# Side-chain swaps in a minibinder against an HTH merR-type domain

The target was an HTH merR-type domain-containing protein from Streptomycetaceae.

Target sequence: MATPVRAQAGLRSCAEVFNHPVGDADRTARHTISEVAAASGLTAHTLRWYERIGLLDPVDRAVGGQRRYSDGDLHRLAFLGRLRLTGMSVADMLKYVDMVRRGEQTYVERRHLLEAQREEVRQRIVDLQATLAVLDHKIDLYAGMIADAAGAPAQCQYYRAEEEQSA

Starting binder sequence: EGRRRIEKLVEEFLERFDELSEEHGDDPEDALYEFFEEMIEYMEENGYSDEEFDILFDLFDELMEELKRRGRQ

Structure prediction before any mutation:
């Protein structure tokens, strides 16, 4: 039996990370940058840059000067990483983080930002489905041309004429 | 010297920055964020050092400040 794909078998999903309780112990800065990179799907250099541009709060450092991240930082990063994968711009992610820092008064604004992103994602799905239909049509067209070439002259003028007319 | 190497690298990819600017509706700040994220990915794939990344990040800050200064004029 083939093993399920890697994402299912070995990685915490964003839902699992996002839904994990964030309690008082979660504010303790104990995760290394390597652990956060593995959990978030971001590289260490991207994490450092995200801190620098303000997507993360400045993180604590251990005695050796190494960055230490809280569970809360991890949860934020997992969510932002998911948003980034859906195509949200870094600028919009910065707006979202700023709203979170301002507290409960921004809940409605946060919802509106995420609703707008959801609509962008829905539109991309529609566009991709349309593109897939075009690809399917082209693949079928070439399959017919290959079959014709295997049993007939290499080029068929009739196919070219039909393709031009249907444009 | 390391700074000049990173500046030259960024200059080699300026065509990509122009493409991102068009994609982001003439918002050069949005394009700069996207461009530097792509530069980070490139530098990781090509084994650049942590010191070289620090230089890249300093360059980003300088370019972002310059973009904001020009936008105010």
């Amino acid at each position: 039996m083939a093993t399920p794909v890697r994402a299912q078998a070995g990685l915490r999903s964003c839902a699992e990370v996002f839904n994990h309780p964030v309690g008082d112990a979660d504010r303790t800065a104990r995760h290394t940058i390597s652990e956060v990179a593995a959990a978030s799907g971001l590289t260490a250099h991207t994490l450092r840059w995200y801190e620098r541009i303000g997507l993360l709060d400045p993180v604590d450092r251990a005695v050796g000067g190494q960055r230490r991240y809280s569970d809360g930082d991890l949860h934020r990063l997992a969510f932002l990483g998911r948003l980034r994968l859906t195509g949200m711009s870094v600028a919009d992610m910065l707006k979202y983080v700023d709203m979170v820092r301002r507290g409960e008064q921004t809940y409605v604004e946060r919802r509106h930002l995420l609703e707008a992103q959801r609509e962008e994602v829905r539109q991309r799905i529609v566009d991709l489905q349309a593109t897939l239909a075009v690809l399917d049509h082209k693949i079928d067209l070439y399959a017919g041309m290959i079959a014709d070439a295997a049993g007939a002259p290499a080029q068929c003028q009739y196919y070219r004429a039909e393709e031009e007319q249907s444009a | 010297e390391g700074r000049r190497r990173i500046e030259k690298l960024v200059e080699e990819f300026l065509e990509r920055f122009d493409e991102l600017s068009e994609e982001h509706g003439d918002d050069p700040e949005d394009a700069l964020y996207e461009f530097f994220e792509e530069m980070i990915e490139y530098m990781e794939e090509n084994g650049y050092s942590d010191e070289e990344f620090d230089i890249l990040f300093d360059l980003f800050d300088e370019l972002m400040e310059e973009l904001k200064r020009r936008g105010r004029q």

All structures and outcomes described here were predicted by computation, and none was measured in an experiment.

## The surface around target W49 and V90

Round 1 made the swap E37F in binder helix 2. The glutamate had rested against target W49, hydrogen-bonded to Y50 and formed a salt bridge with R84. The variant scored about level with the starting design, which was retained. Phenylalanine gave up the polar bonds and lay against target W49, Y50, R84 and V90, so the added nonpolar contact may have roughly repaid their loss.

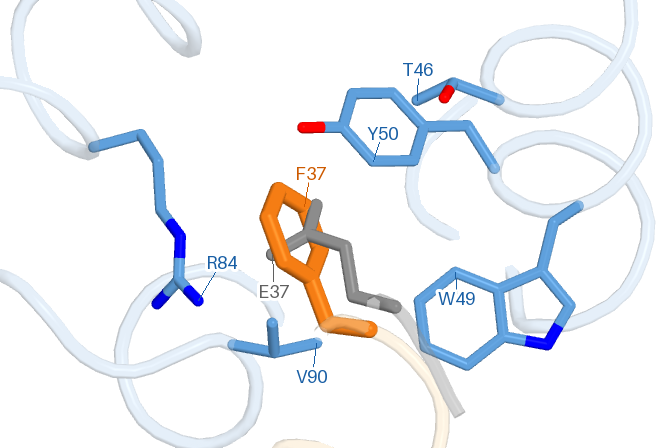
Binder swap E37F, with the old side chain in gray, the new one in orange, and target T46, W49, Y50, R84 and V90 in blue. These views use one predicted model apiece and draw its polar contacts as dashes; only those that persist from model to model count as bonds in the text.

Round 2 replaced the same glutamate, the partner of target W49, Y50 and R84, through E37Y. This design scored above the start and became the best design so far, carrying Y37 forward. Tyrosine touched the same target residues as phenylalanine had, so the contacts alone did not explain the difference. Its hydroxyl may suit the partly polar surroundings of target Y50 and R84, although it showed no hydrogen bond to the target.

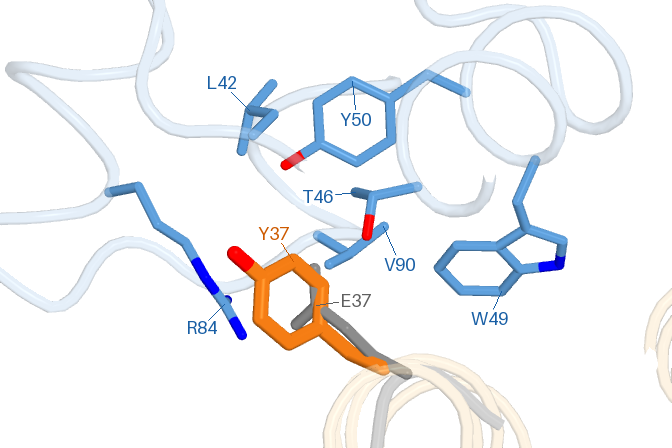
Binder swap E37Y beside target L42, T46, W49, Y50, R84 and V90.

In round 3, Y33I changed a binder tyrosine one turn away, which had nestled against target W49, I53, V90 and L94. The result was inferior by the score to the best design so far, and Y33 stayed. Isoleucine reached only target V90 and A91. The shorter, branched side chain probably could not span this hydrophobic patch as the ring had.

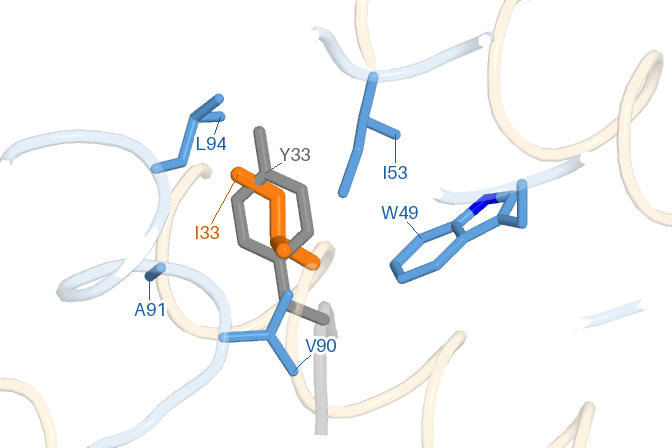
Binder swap Y33I with target W49, I53, V90, A91 and L94.

## The contact with target H45

Round 4 introduced F53R in binder helix 3, where the phenylalanine had leaned on target H45. It scored far below the best design so far and was discarded. The arginine still touched H45 and added a hydrogen bond to it, but also pressed against target R48. Repulsion between these positive charges may have compounded the loss of the aromatic ring.

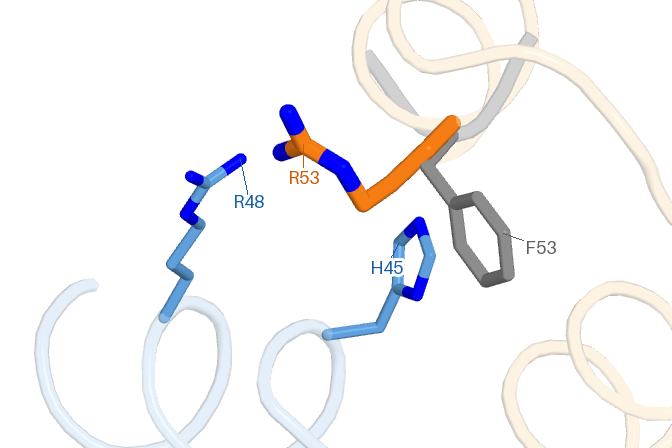
Binder swap F53R next to target H45 and R48.

Round 5 exchanged that same ring beside target H45 for a neutral amide, F53Q. By the score, this variant was far inferior to the best design so far, and F53 was kept. Glutamine touched and hydrogen-bonded to H45, while binder Y37 gained contact with target T46 and binder D50 gained a salt bridge with target R48. Because glutamine is uncharged, repulsion could not account for both results at position 53. The likelier common cause was that a flexible polar side chain substituted poorly for a flat, nonpolar ring against the histidine.

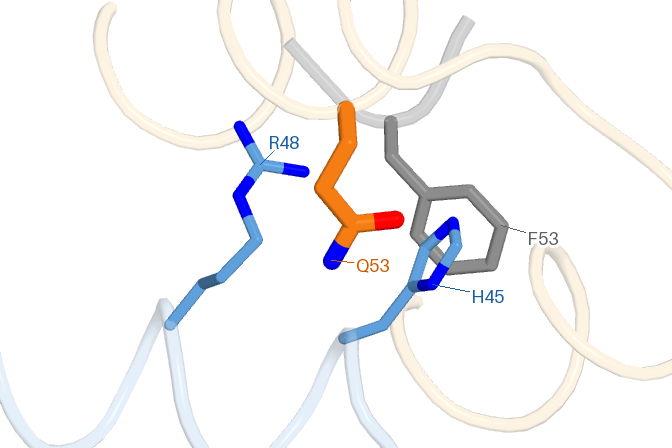
Binder swap F53Q next to target H45 and R48.

## The margins, including target A91, I53 and R52

The swap in round 6, D30N, removed the charge from a helix 2 aspartate that touched target A91. The score was essentially unchanged, and the best design so far kept D30. Asparagine, which has nearly the same shape, made the same contact, suggesting that the charge mattered little there.

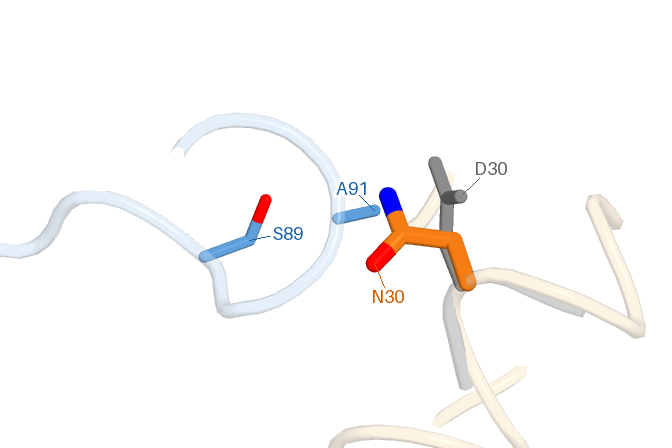
Binder swap D30N near target S89 and A91.

Round 7 tested F60Y, adding a hydroxyl to a helix 3 ring that sat against target W49 and I53. The variant scored below the best design so far and was dropped. The tyrosine preserved those contacts, but binder Y33 lost its own contact with the same target residues. The hydroxyl may have disturbed the fit between neighboring binder rings, placing the cost of the swap on a residue that had not been changed.

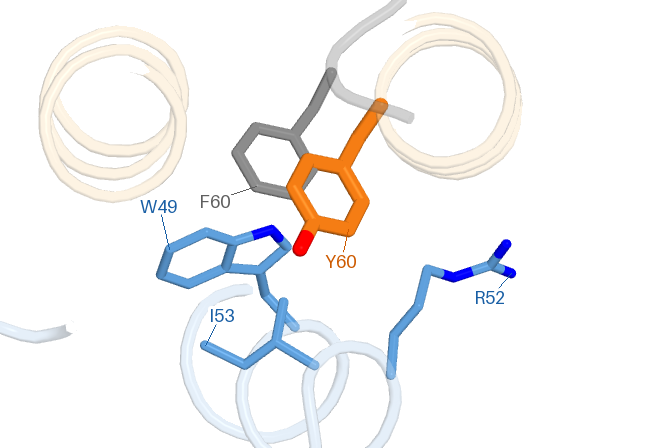
Binder swap F60Y with target W49, R52 and I53.

In round 8, D58E lengthened a helix 3 aspartate that formed a salt bridge with target R52. It scored on a par with the best design so far and was not adopted. The glutamate made only glancing contact with R52. That salt bridge therefore seemed dispensable, perhaps because binder D61 could also pair with the arginine.

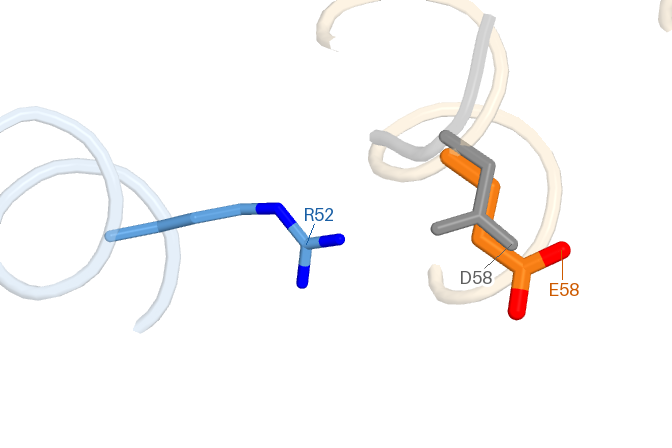
Binder swap D58E opposite target R52.

Round 9 made the swap E45A in binder helix 2, at a glutamate with no consistent contact with the target. No appreciable change in score followed, and E45 remained. Alanine did not engage the target either, as expected of a position outside the interface.

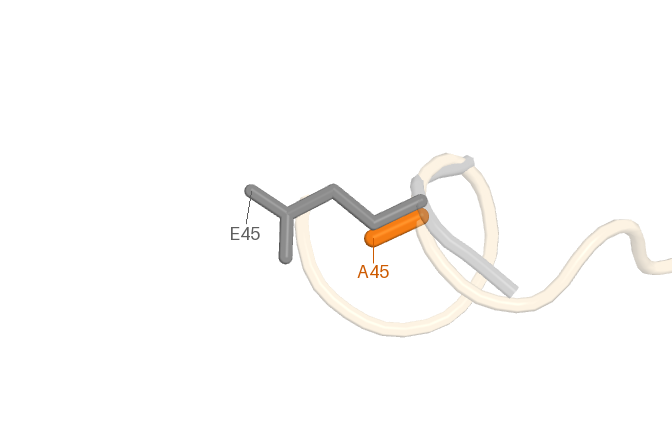
Binder swap E45A, with no target residue near enough to be drawn.

## The stretch from target T43 to R52

Round 10 placed I40R in helix 2, where the isoleucine had lain against target W49. The design scored far below the best design so far, so I40 was retained. Arginine touched target T46 and W49 and hydrogen-bonded to T46. However, binder Y33 and Y37 both lost contact with W49, and binder E44 lost its hydrogen bond to target H45. A long, charged side chain in this largely nonpolar region probably unsettled the surrounding fit by more than a new hydrogen bond could offset.

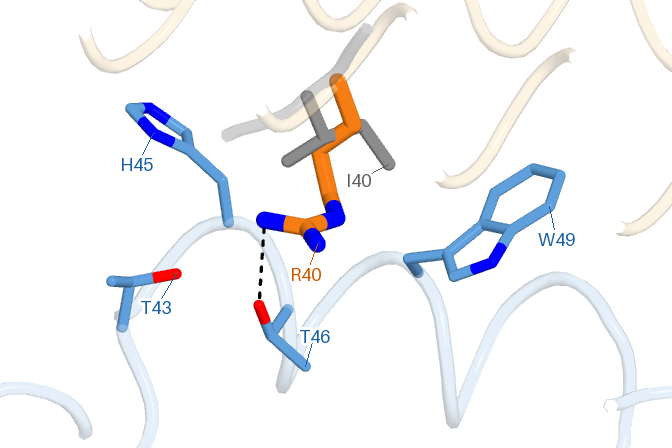
Binder swap I40R among target T43, H45, T46 and W49.

Round 11 applied F57Y to a helix 3 phenylalanine that contacted target H45, R48, W49 and R52. The variant and the best design so far scored about alike, leaving F57 in place. Tyrosine stayed against R48, W49 and R52 and formed a hydrogen bond to the backbone of target H45. This site apparently had room and a partner for the hydroxyl, though with no net benefit.

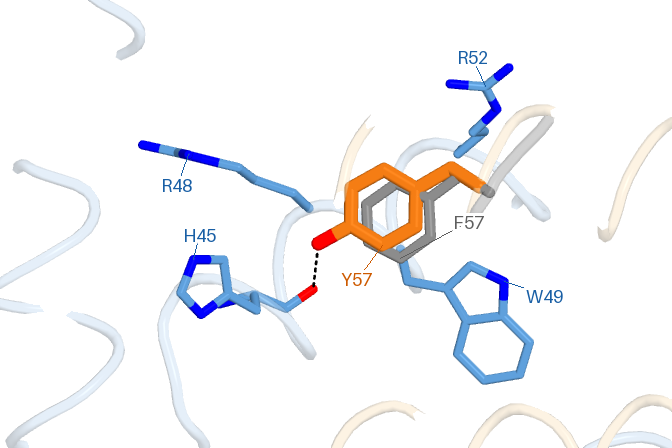
Binder swap F57Y with target H45, R48, W49 and R52.

In round 12, E44L replaced a helix 2 glutamate that touched target T43 and H45 and hydrogen-bonded to the histidine. The outcome was far inferior by the score, and the best design so far stood. Leucine remained in contact with both residues, but its side chain could form no hydrogen bond. This part of the target appeared to need a polar partner, with contact alone being insufficient.

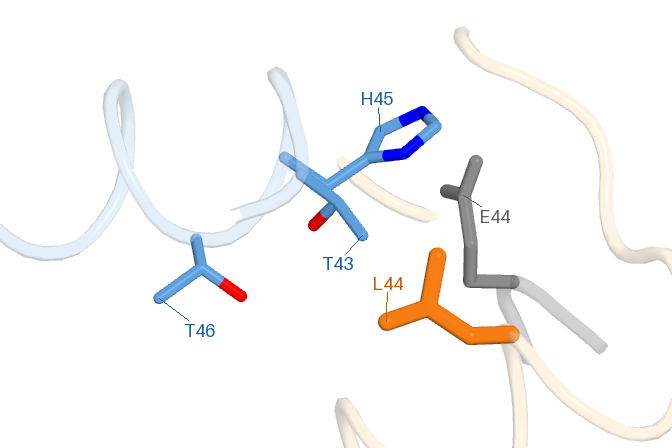
Binder swap E44L beside target T43, H45 and T46.

Round 13 used F57E to put an acid in place of the binder ring lying among target H45, R48, W49 and R52. It scored below the best design so far and was set aside. The glutamate formed salt bridges with R48 and R52 and rested against R52, but no longer touched H45 or W49. Complementary charge evidently did not replace the broad surface of the ring, possibly because exposed salt bridges compete with water.

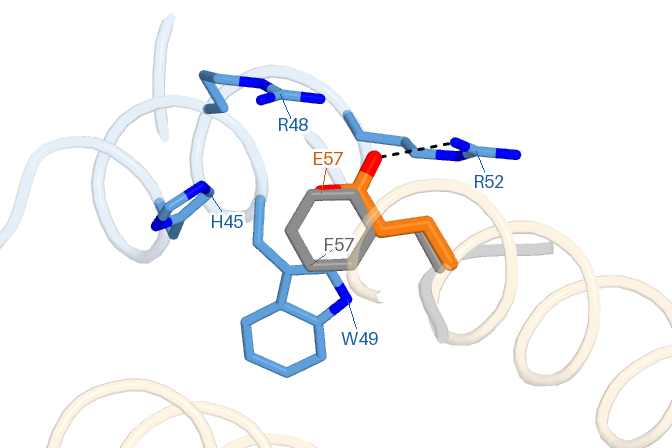
Binder swap E57 for F57 (F57E), facing target H45, R48, W49 and R52.

With F57V, round 14 gave the same position a small hydrophobic side chain in exchange for the ring that touched target H45, R48, W49 and R52. Valine proved inferior by the score, and the best design so far again kept F57. It held on to W49 and R52 but fell short of H45 and R48. Together, the swaps at position 57 suggested that the reach of an aromatic ring mattered, since only tyrosine matched phenylalanine.

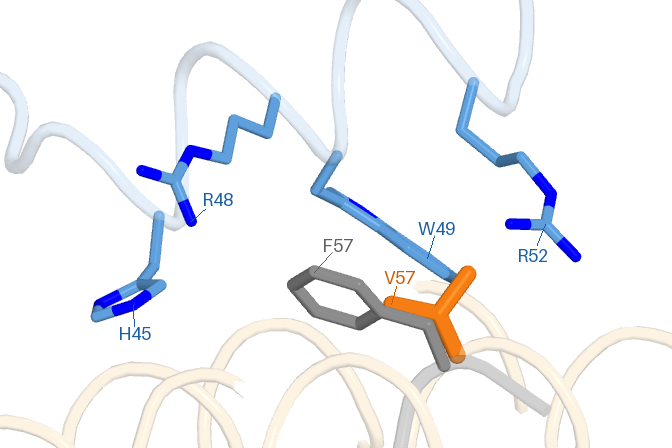
Binder swap F57V facing target H45, R48, W49 and R52.

Round 15 made the swap E44D, shortening the binder glutamate that lay against target T43 and H45 and hydrogen-bonded to H45. This design was superior by the score and became the best design so far, now carrying D44 along with Y37. Aspartate kept those interactions and also hydrogen-bonded to T43, a bond that glutamate had made in the starting design but lacked in the Y37 design. The shorter side chain probably held its carboxylate in a better position for these partners, in keeping with the need for polar bonding suggested by E44L.

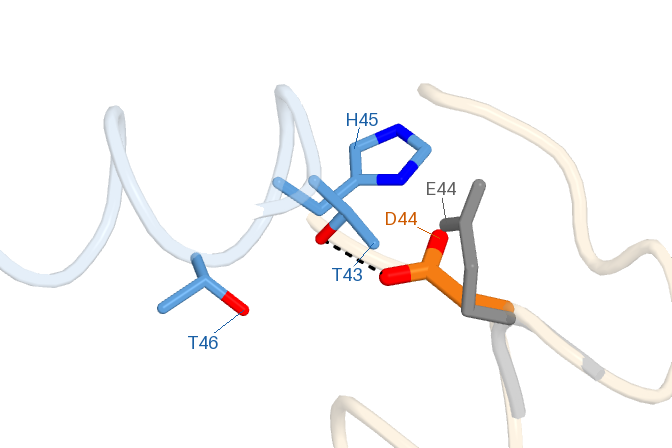
Binder swap E44D beside target T43, H45 and T46.

## The periphery, including target R84 and T46

In round 16, L67A trimmed a helix 3 leucine that had no persistent contact with the target. The variant scored much the same as the best design so far, which kept L67. Alanine likewise stayed clear of the target, and the larger side chain seemed to contribute little to the modelled interface.

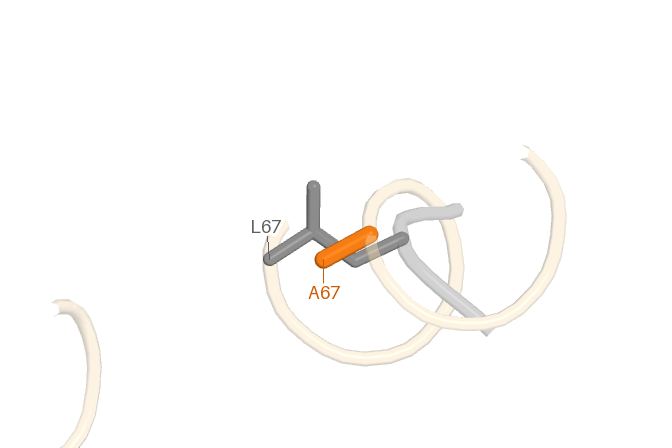
Binder swap L67A, with no target residue within drawing distance.

Round 17 introduced E34M in helix 2. The glutamate had formed a salt bridge with target R84, touched S89 and hydrogen-bonded to the backbone of V90. The swap scored below the best design so far and was not kept. Methionine lay against target S89 and V90 but made neither polar interaction. The likely cost was the loss of a carboxylate able to serve the arginine and the backbone at once, although this swap could not separate the two roles.

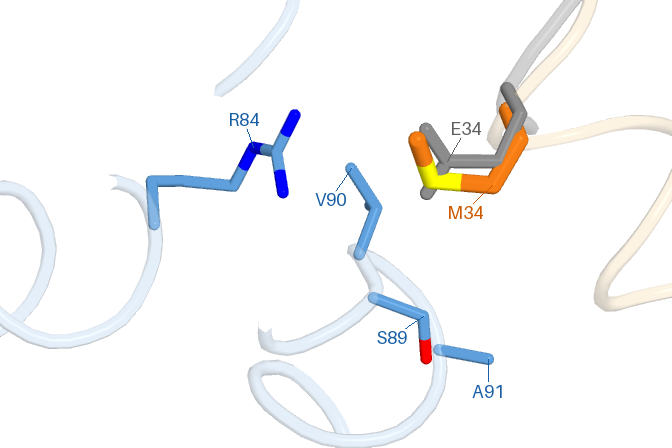
Binder swap E34M with target R84, S89, V90 and A91.

Round 18 tested E41Q at a helix 2 glutamate that had no lasting partner on the target. Its score was comparable to that of the best design so far, and E41 stayed. Glutamine gained a hydrogen bond to target T46. At the edge of an interface, such a bond may do little more than replace one made with water.

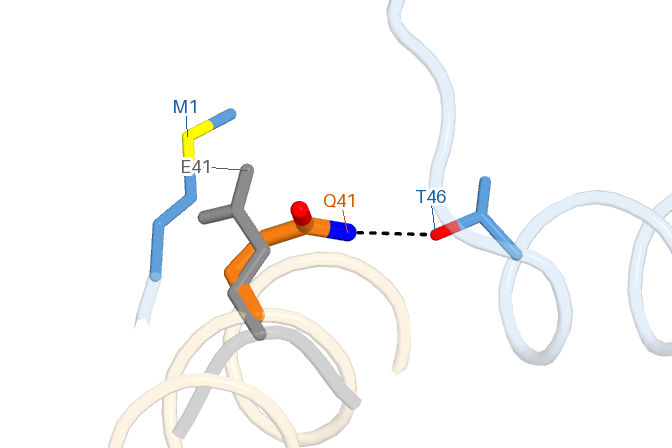
Binder swap E41Q near target M1 and T46.

## The interface as a whole

The best design overall was the one from round 15, which combined E37Y and E44D. It scored above the starting design, and its interface was predicted with confidence.

Final binder sequence: EGRRRIEKLVEEFLERFDELSEEHGDDPEDALYEFFYEMIEYMDENGYSDEEFDILFDLFDELMEELKRRGRQ

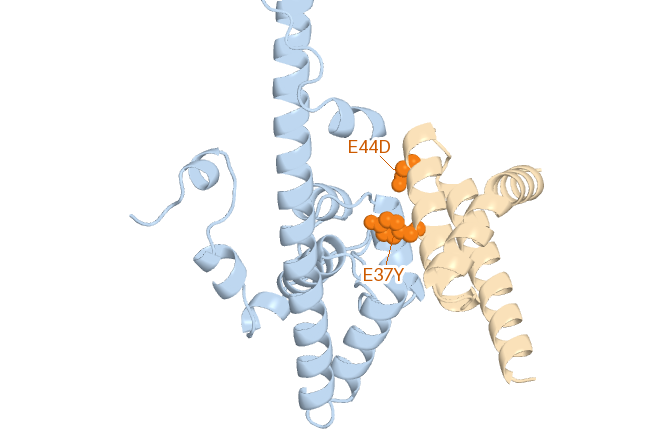
The whole final complex, with the target in pale blue, the binder in pale orange, and the changed binder side chains Y37 and D44 as orange spheres.

The predictions favored a binder that surrounds target W49 with aromatic and hydrophobic side chains, here Y33, F36, Y37 and I40 from helix 2 and F57 and F60 from helix 3. Among the residues tried, they preferred tyrosine at binder positions 33 and 37, isoleucine at 40, phenylalanine at 60, and either ring at 57. Beside target H45, they favored phenylalanine at binder position 53.

Around this center, the predictions favored acids at two binder positions: aspartate at 44 for target T43 and H45, and glutamate at 34 for target R84 and the V90 backbone. Binder D50, D54 and D61 paired with target H45, R48 and R52, respectively, but like F36 they were never varied, so their importance remained untested. Binder positions 30, 41, 45, 58 and 67 each tolerated the one swap tried.

The changes most strongly disfavored were arginine at binder position 40, arginine or glutamine at 53, and leucine at 44. Smaller penalties came from removing the ring at 33 or 57, adding a hydroxyl at 60, or putting methionine at 34. Overall, the predictions favored keeping broad nonpolar contact over target W49 and H45, flanked by well-placed carboxylates, and disfavored trading that contact for extra hydrogen bonds or salt bridges.